The target is a JAB domain-containing protein from unclassified Candidatus Aminicenantes, possibly a single domain of it. Its site spans helices, a strand and loops, with a hydrophobic middle and charged edges.

Target sequence: MFVYLSDEVQQYFHSLVSCSFPENSTGLLIGHKRGTSFILENAFPGKKAFFTSPDEFWRTAQIFKQKLVGFYSLQPPATYQEKFFQPLTTGLLFLHLELSPAGKLIYHPYLIDFDRDFYLKPLNLIPAEGKK

The starting design, a 94-residue minibinder: SKEYEKVLLELKEYLLDLIKKYLKLLKKSKNPGYREAFIIIIKQLLKVLKNLIDEFKEYKAENGGDDDEENDKIFAEIEAEFEEDKAEYEEEVN

Computed backbone of the complex, before any changes:
Amino acid sequence: MFVYLSDEVQQYFHSLVSCSFPENSTGLLIGHKRGTSFILENAFPGKKAFFTSPDEFWRTAQIFKQKLVGFYSLQPPATYQEKFFQPLTTGLLFLHLELSPAGKLIYHPYLIDFDRDFYLKPLNLIPAEGKK
Amino acid sequence: SKEYEKVLLELKEYLLDLIKKYLKLLKKSKNPGYREAFIIIIKQLLKVLKNLIDEFKEYKAENGGDDDEENDKIFAEIEAEFEEDKAEYEEEVN
């Protein structure tokens, strides 16, 4: 399974971390699925309630329908595990954005999946980490 | 139906407020790196807002509503403001 990251979305993420605004640390991913892969076309910052309230997330998901492919966060996966990982978010992409000590942006894409319990399945990013 | 339209309008206002926030930051900032970042972020937000307005048009067409002219006018005005501020930034760095 692959996650395709356009130049525009990469520039957006780089710009987001350069601004140093904590309230923009989490947002929604807009795009589509092709087979088992995710095609990321847009992203935008989300309200915190989108990611801590199943009802608010569902309300938002209805607007974007299949174009809502997941969410991104500068916060680690553990922050969301018990509050967000649920049947409605199964099959969505979670893109963890990590700032390295050197100031480089590292992408950790996961599929929210279920096998006996909810877990994050690591995915492959295109372009690969470190090419930019 | 009514709940769908309410959520759609709330999200539209949220996006408009975000774009206005970043336009304000773009106007006030002296840091070229931050200004470049704000321009990139606003471009993405405008794309999302445009898609949302197009979704609202489709909903209104299917449900017998009118008045996509107000949303088109609002979008055109904020896009024009962005292009003006972006042009000012580009003039300053050349």

All structures and binding outcomes here are computed, not measured. The binder's first helix, from E3 to L25, runs past target R59, I63, F44, P45 and F21. Its second, from A37 to E55, meets target S15, Y12, N42 and K65. Each round edits the incumbent, the best design so far. Residues are the binder's unless marked as the target's.

Is predicted binding lower or higher after Y14H and I40Q? Far lower. H14 keeps the tyrosine's hydrogen bond to the target P45 backbone but covers less of the adjoining loop. Q40 gives up the isoleucine's fit against target Q11 and S15. Either loss could be responsible.

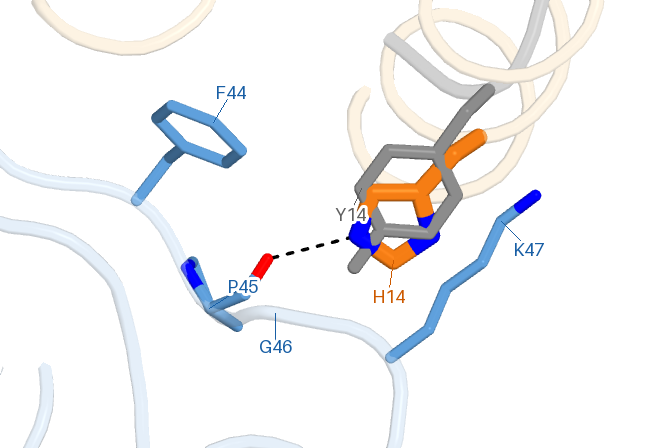
Y14H beside target F44, P45, G46 and K47, with the old side chain gray, the new orange and the target blue. Here and below, any dashes link polar atoms that lie close in one sampled model; only those that persist from model to model count as bonds in the text.

Is the variant with E13I and Y14H predicted to be the better binder? No, it is comparable, so the incumbent stays. Position 13 makes no lasting target contact before or after, and H14 retains the backbone hydrogen bond. Histidine seems tolerated, which points to I40Q as the earlier problem.

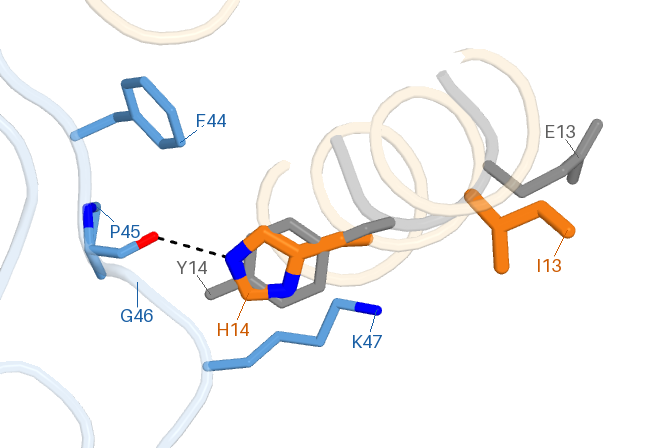
Y14H and E13I, with target F44, P45, G46 and K47.

With E10H and I41R, is the modelled complex more or less stable? Much less stable, with no reliable placement of the binder. E10 normally pairs with target R59, while I41 nestles against target Y12 and S15. Removing a salt bridge and burying a charge could both hurt.

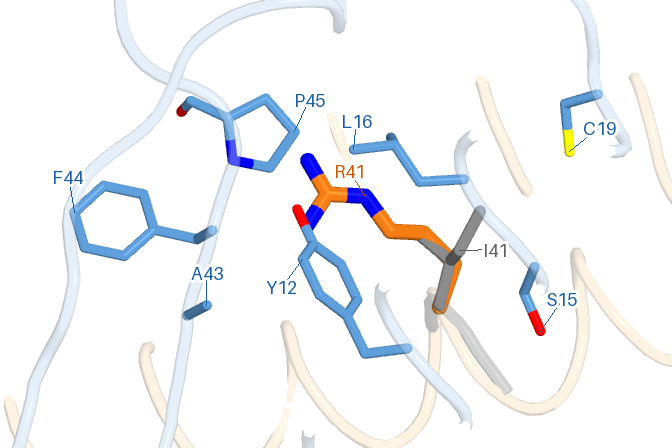
I41R overlaid on the incumbent's pose, near target Y12, S15 and L16.

Should L11F with Y22N count as a predicted gain? No, it loses heavily. F11 reaches beyond target I63 and F64 to target F44 and F50, and N22 preserves the hydrogen bond to target N24. Yet Y14 and L15 both leave target F44, perhaps crowded out by the new ring.

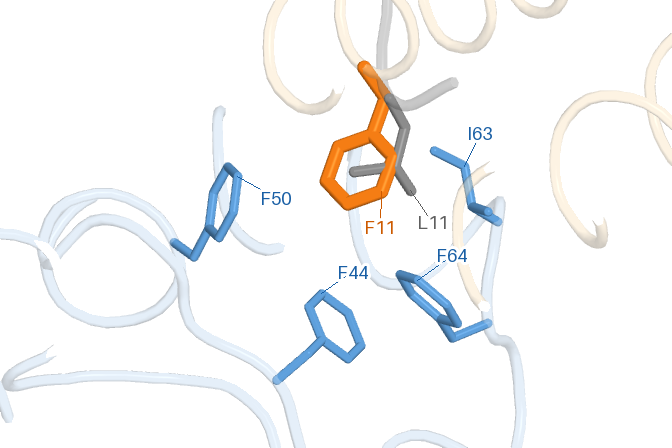
L11F among target F44, F50, I63 and F64.

In which direction do F38Y and I41Y push computed binding? Sharply downward. Y38 keeps target F21 but loses target C19. Y41 adds target L16 and F21 and bonds to the target S15 backbone, while A37 and I40 lose that serine. The extra bulk may unseat the second helix.

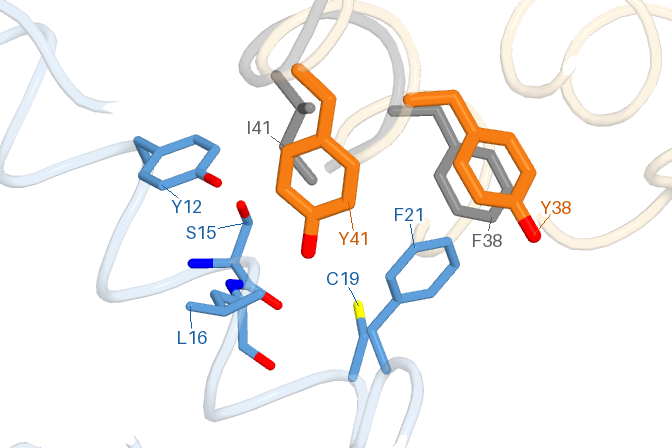
I41Y and F38Y, with target Y12, S15, C19 and F21.

What do K21R and Y22F do to predicted binding? They weaken it. Arginine preserves lysine's salt bridge to target E23, but phenylalanine lacks the hydroxyl to bond with target N24. That lost bond is a plausible cause, though the edits are not separated.

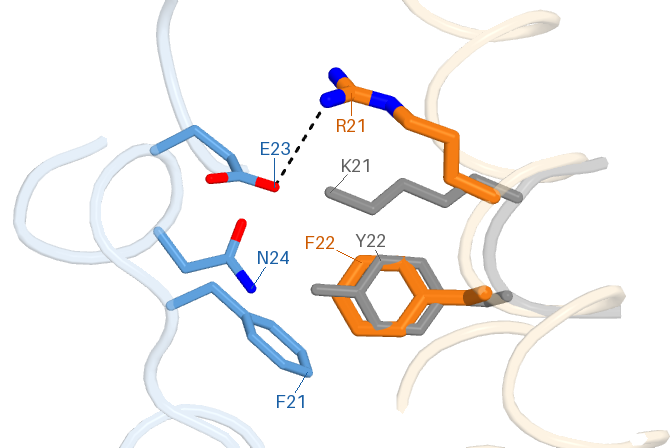
Y22F and K21R beside target F21, E23 and N24.

Is expected binding lower or higher after V7L and L11E? Far lower, and the binder finds no convincing position. In the incumbent, V7 and L11 both cover target I63, with L11 also against target F64. A carboxylate probably suits this oily patch poorly.

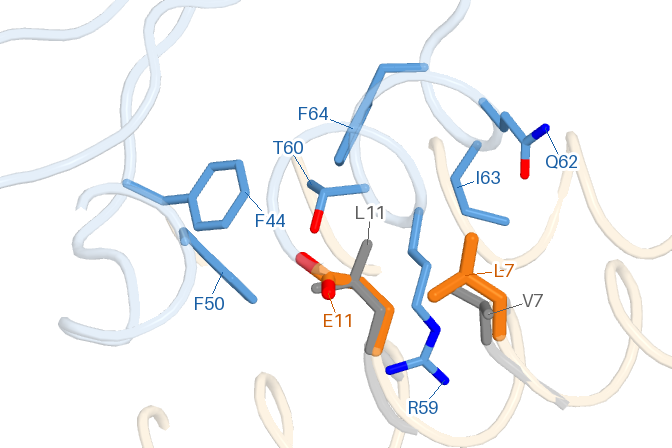
L11E and V7L overlaid on the incumbent's pose, near target R59, I63 and F64.

Are L8K and Y14A predicted to make a better binder? No, a far worse one, whose placement is uncertain. Lysine puts a charge where L8 meets target I63, and alanine removes the ring lying along target F44 to K47, together with its hydrogen bond. Both may contribute.

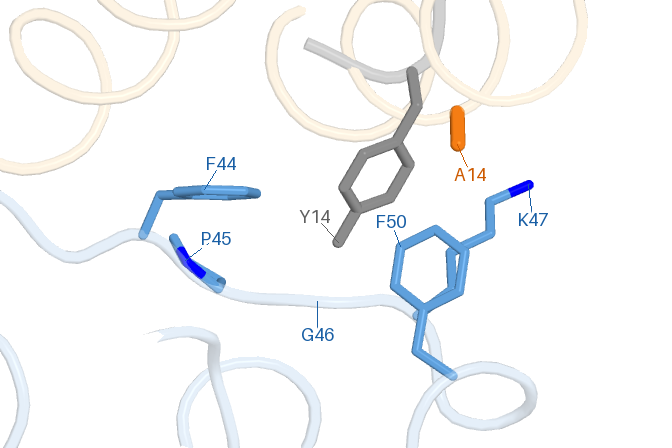
Y14A beside target F44, P45, G46 and K47.

If E3R and F38I go in, is the modelled complex more or less stable? Less stable. Position 3 trades a salt bridge with target R59 for a nearby like charge. I38 only grazes target C19, whereas phenylalanine covers target C19 and F21. Repulsion and poorer packing are both plausible costs.

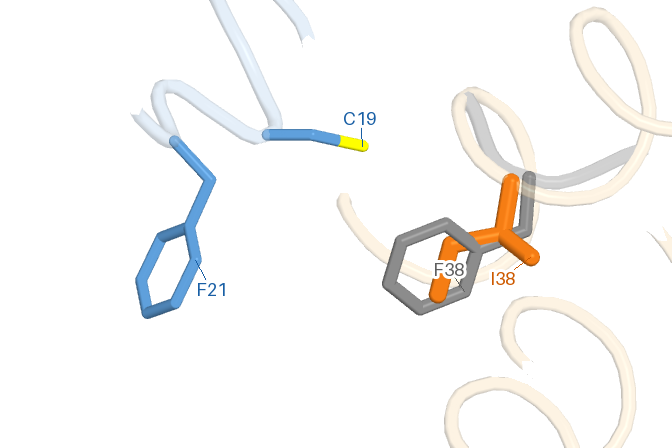
F38I beside target C19 and F21.

Is L11W with L15E a predicted gain? No, a large loss. Tryptophan adds target L28, F44, F50 and T60, but E15 surrenders leucine's grip on target F44, and Y14 loses its backbone hydrogen bond. More contact at one position apparently cannot offset disturbed neighbours.

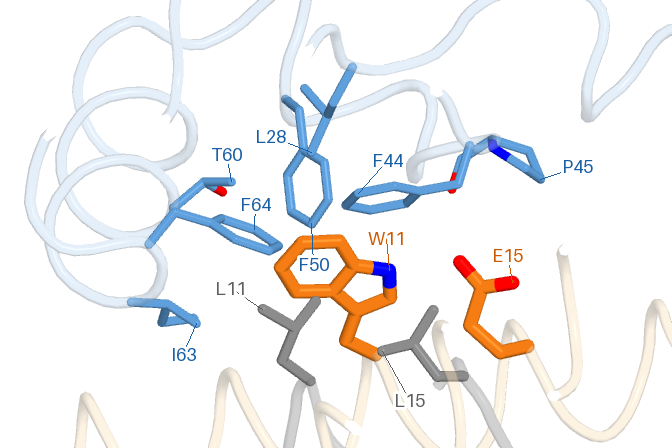
L11W and L15E, with target F44, P45, F50 and F64.

Which way do Y14H and F38Y push computed binding? Upward, and this variant becomes the incumbent. H14 retains the bond to the target P45 backbone, Y38 keeps target C19 while leaving target F21, and L11 gains target F50. These contacts do not readily explain the gain. Each edit has appeared before without an improvement, so its partner seems to matter.

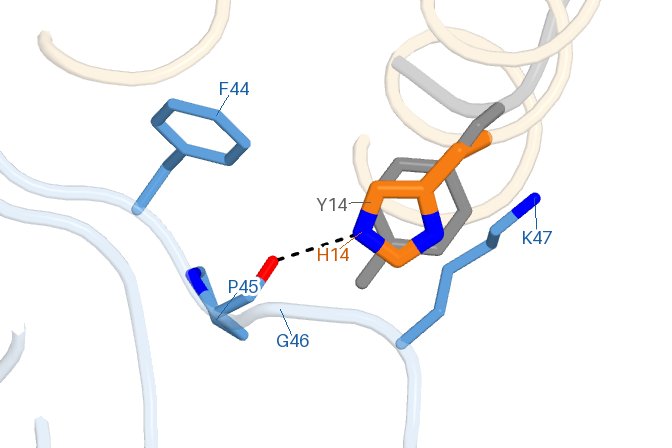
Y14H with target F44, P45, G46 and K47.

What do Y4M and K47Y do to predicted binding? They weaken it greatly. M4 keeps target I63 and adds target Q62. On the second helix, Y47 settles against target N42, where lysine only brushes target E8 and N42. The contacts leave this drop unexplained.

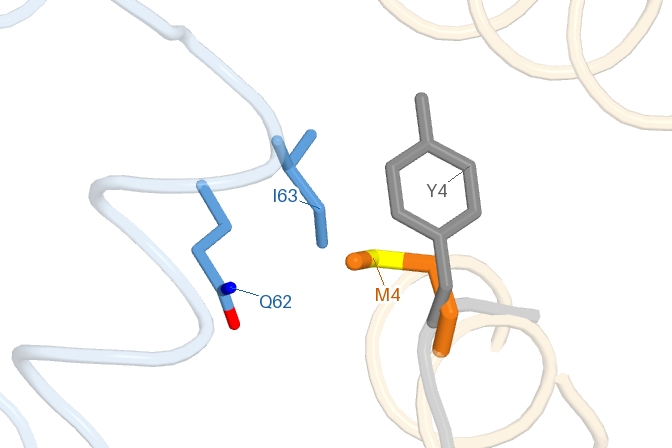
Y4M beside target Q62 and I63.

Is modelled binding lower or higher after L15G and Q44Y? Much lower, with no dependable arrangement of the complex. Glycine removes the leucine resting on target F44 and tends to loosen helices. Tyrosine may also be too large where Q44 meets target Y12 and bonds to the target E8 backbone.

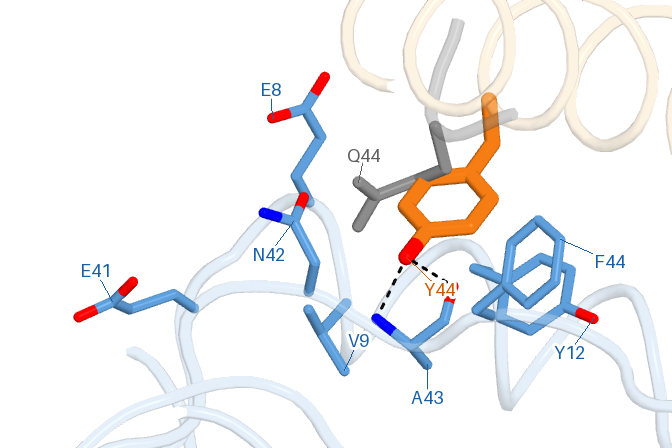
Q44Y near target E8, Y12 and A43.

Is the variant with V7S and I41A predicted to bind better? No, far worse, again without a trustworthy placement. V7 normally lies against target R59 and I63, and I41 against target Y12, S15 and L16. Shrinking both probably strips hydrophobic support from each helix.

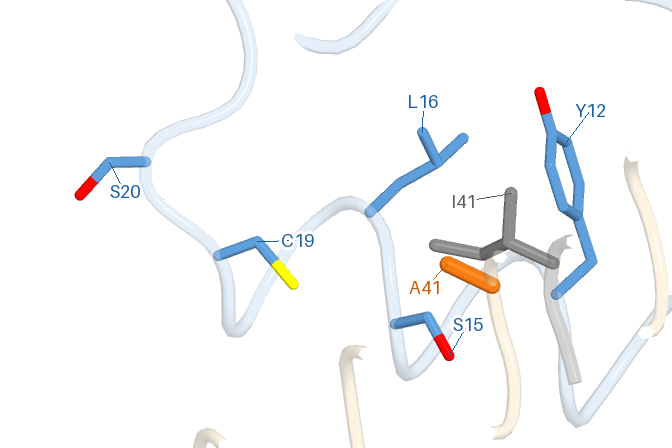
I41A near target Y12, S15 and L16.

With V48Q and E55Y, is the computed complex more or less stable? Much less stable. Q48 bonds to the target A43 backbone but loses valine's contacts with target N42 and F64. Y55 exchanges a salt bridge to target K65 for contact with target F64. H14 also loses its backbone bond, suggesting a wider shift.

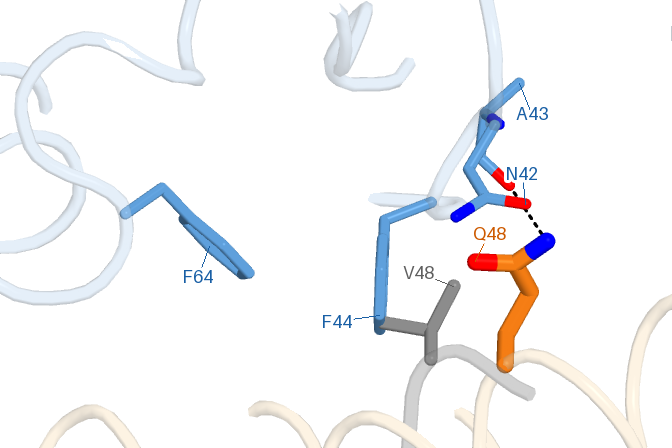
V48Q among target N42, A43, F44 and F64.

Should E3Q with K21Y count as a predicted gain? No, it is neutral, and the incumbent stays. Q3 still lies against target R59, while Y21 scarcely reaches target E23. Both salt bridges vanish, suggesting that these outlying charge pairs are dispensable.

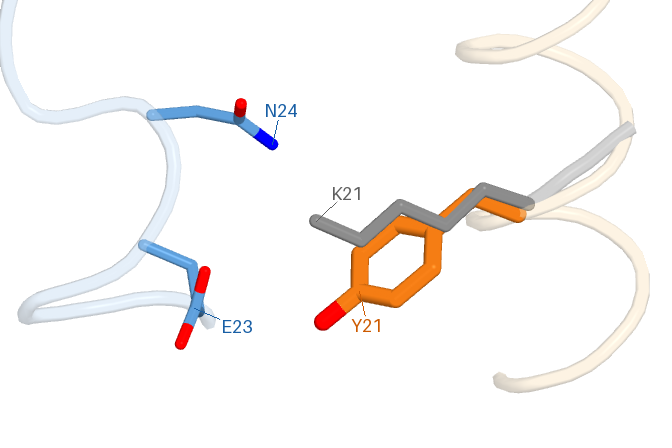
K21Y beside target E23 and N24.

In which direction do L18K and Q44H push expected binding? Steeply downward, leaving the binder's position unresolved. Lysine brings a charge to where L18 covers target P45, and histidine replaces the glutamine beside target E8 and Y12. This round alone cannot apportion the loss.

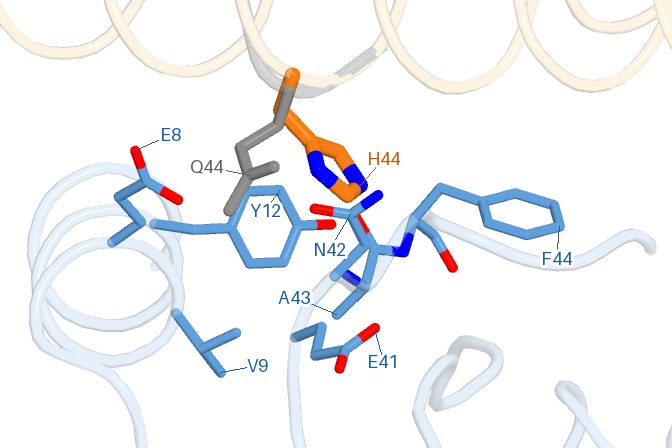
Q44H overlaid on the incumbent's pose, near target E8, Y12 and A43.

What do Q44H and V48N do to predicted binding? They strengthen it, and both are kept. H44 stays against target Y12, bonds to the target E8 side chain instead of its backbone, and adds a bond to the target A43 backbone. N48 keeps valine's contact with target F44 while bonding to target N42 and the target A43 backbone. This network along the strand seems to outweigh E55's lost salt bridge, and makes L18K the likelier culprit in the previous round.

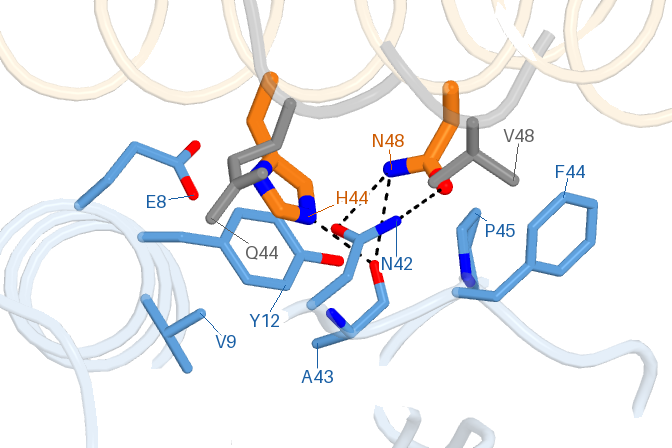
Q44H and V48N, with target E8, Y12, N42, A43 and F44.

The best design overall carries Y14H, F38Y, Q44H and V48N, and is predicted to bind far better than the start: SKEYEKVLLELKEHLLDLIKKYLKLLKKSKNPGYREAYIIIIKHLLKNLKNLIDEFKEYKAENGGDDDEENDKIFAEIEAEFEEDKAEYEEEVN

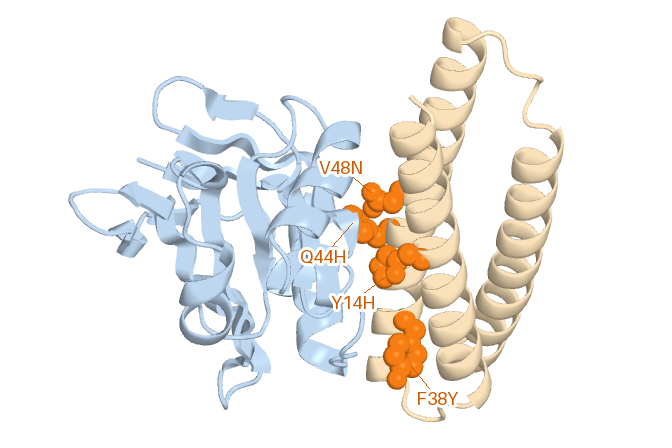
The final complex, with the target pale blue, the binder pale orange and changed side chains as orange spheres.

The predictions favor medium-sized aliphatic side chains at binder positions 7, 8, 11, 15 and 18, over target I63, F64, F44 and P45, and isoleucines at 40 and 41 against the target helix around Y12 and S15. Around this core they favor hydrogen bonders: histidine or tyrosine at 14, tyrosine at 22, and histidine at 44 together with asparagine at 48. Position 38 seems to want an aromatic ring against target C19.

Since every edit comes paired, these preferences are inferences. The salt bridges at 3 and 21 look optional, but the predictions argue against a positive charge at 3, charges in the hydrophobic core, large rings at 11 or 41, and shrinking the core's side chains.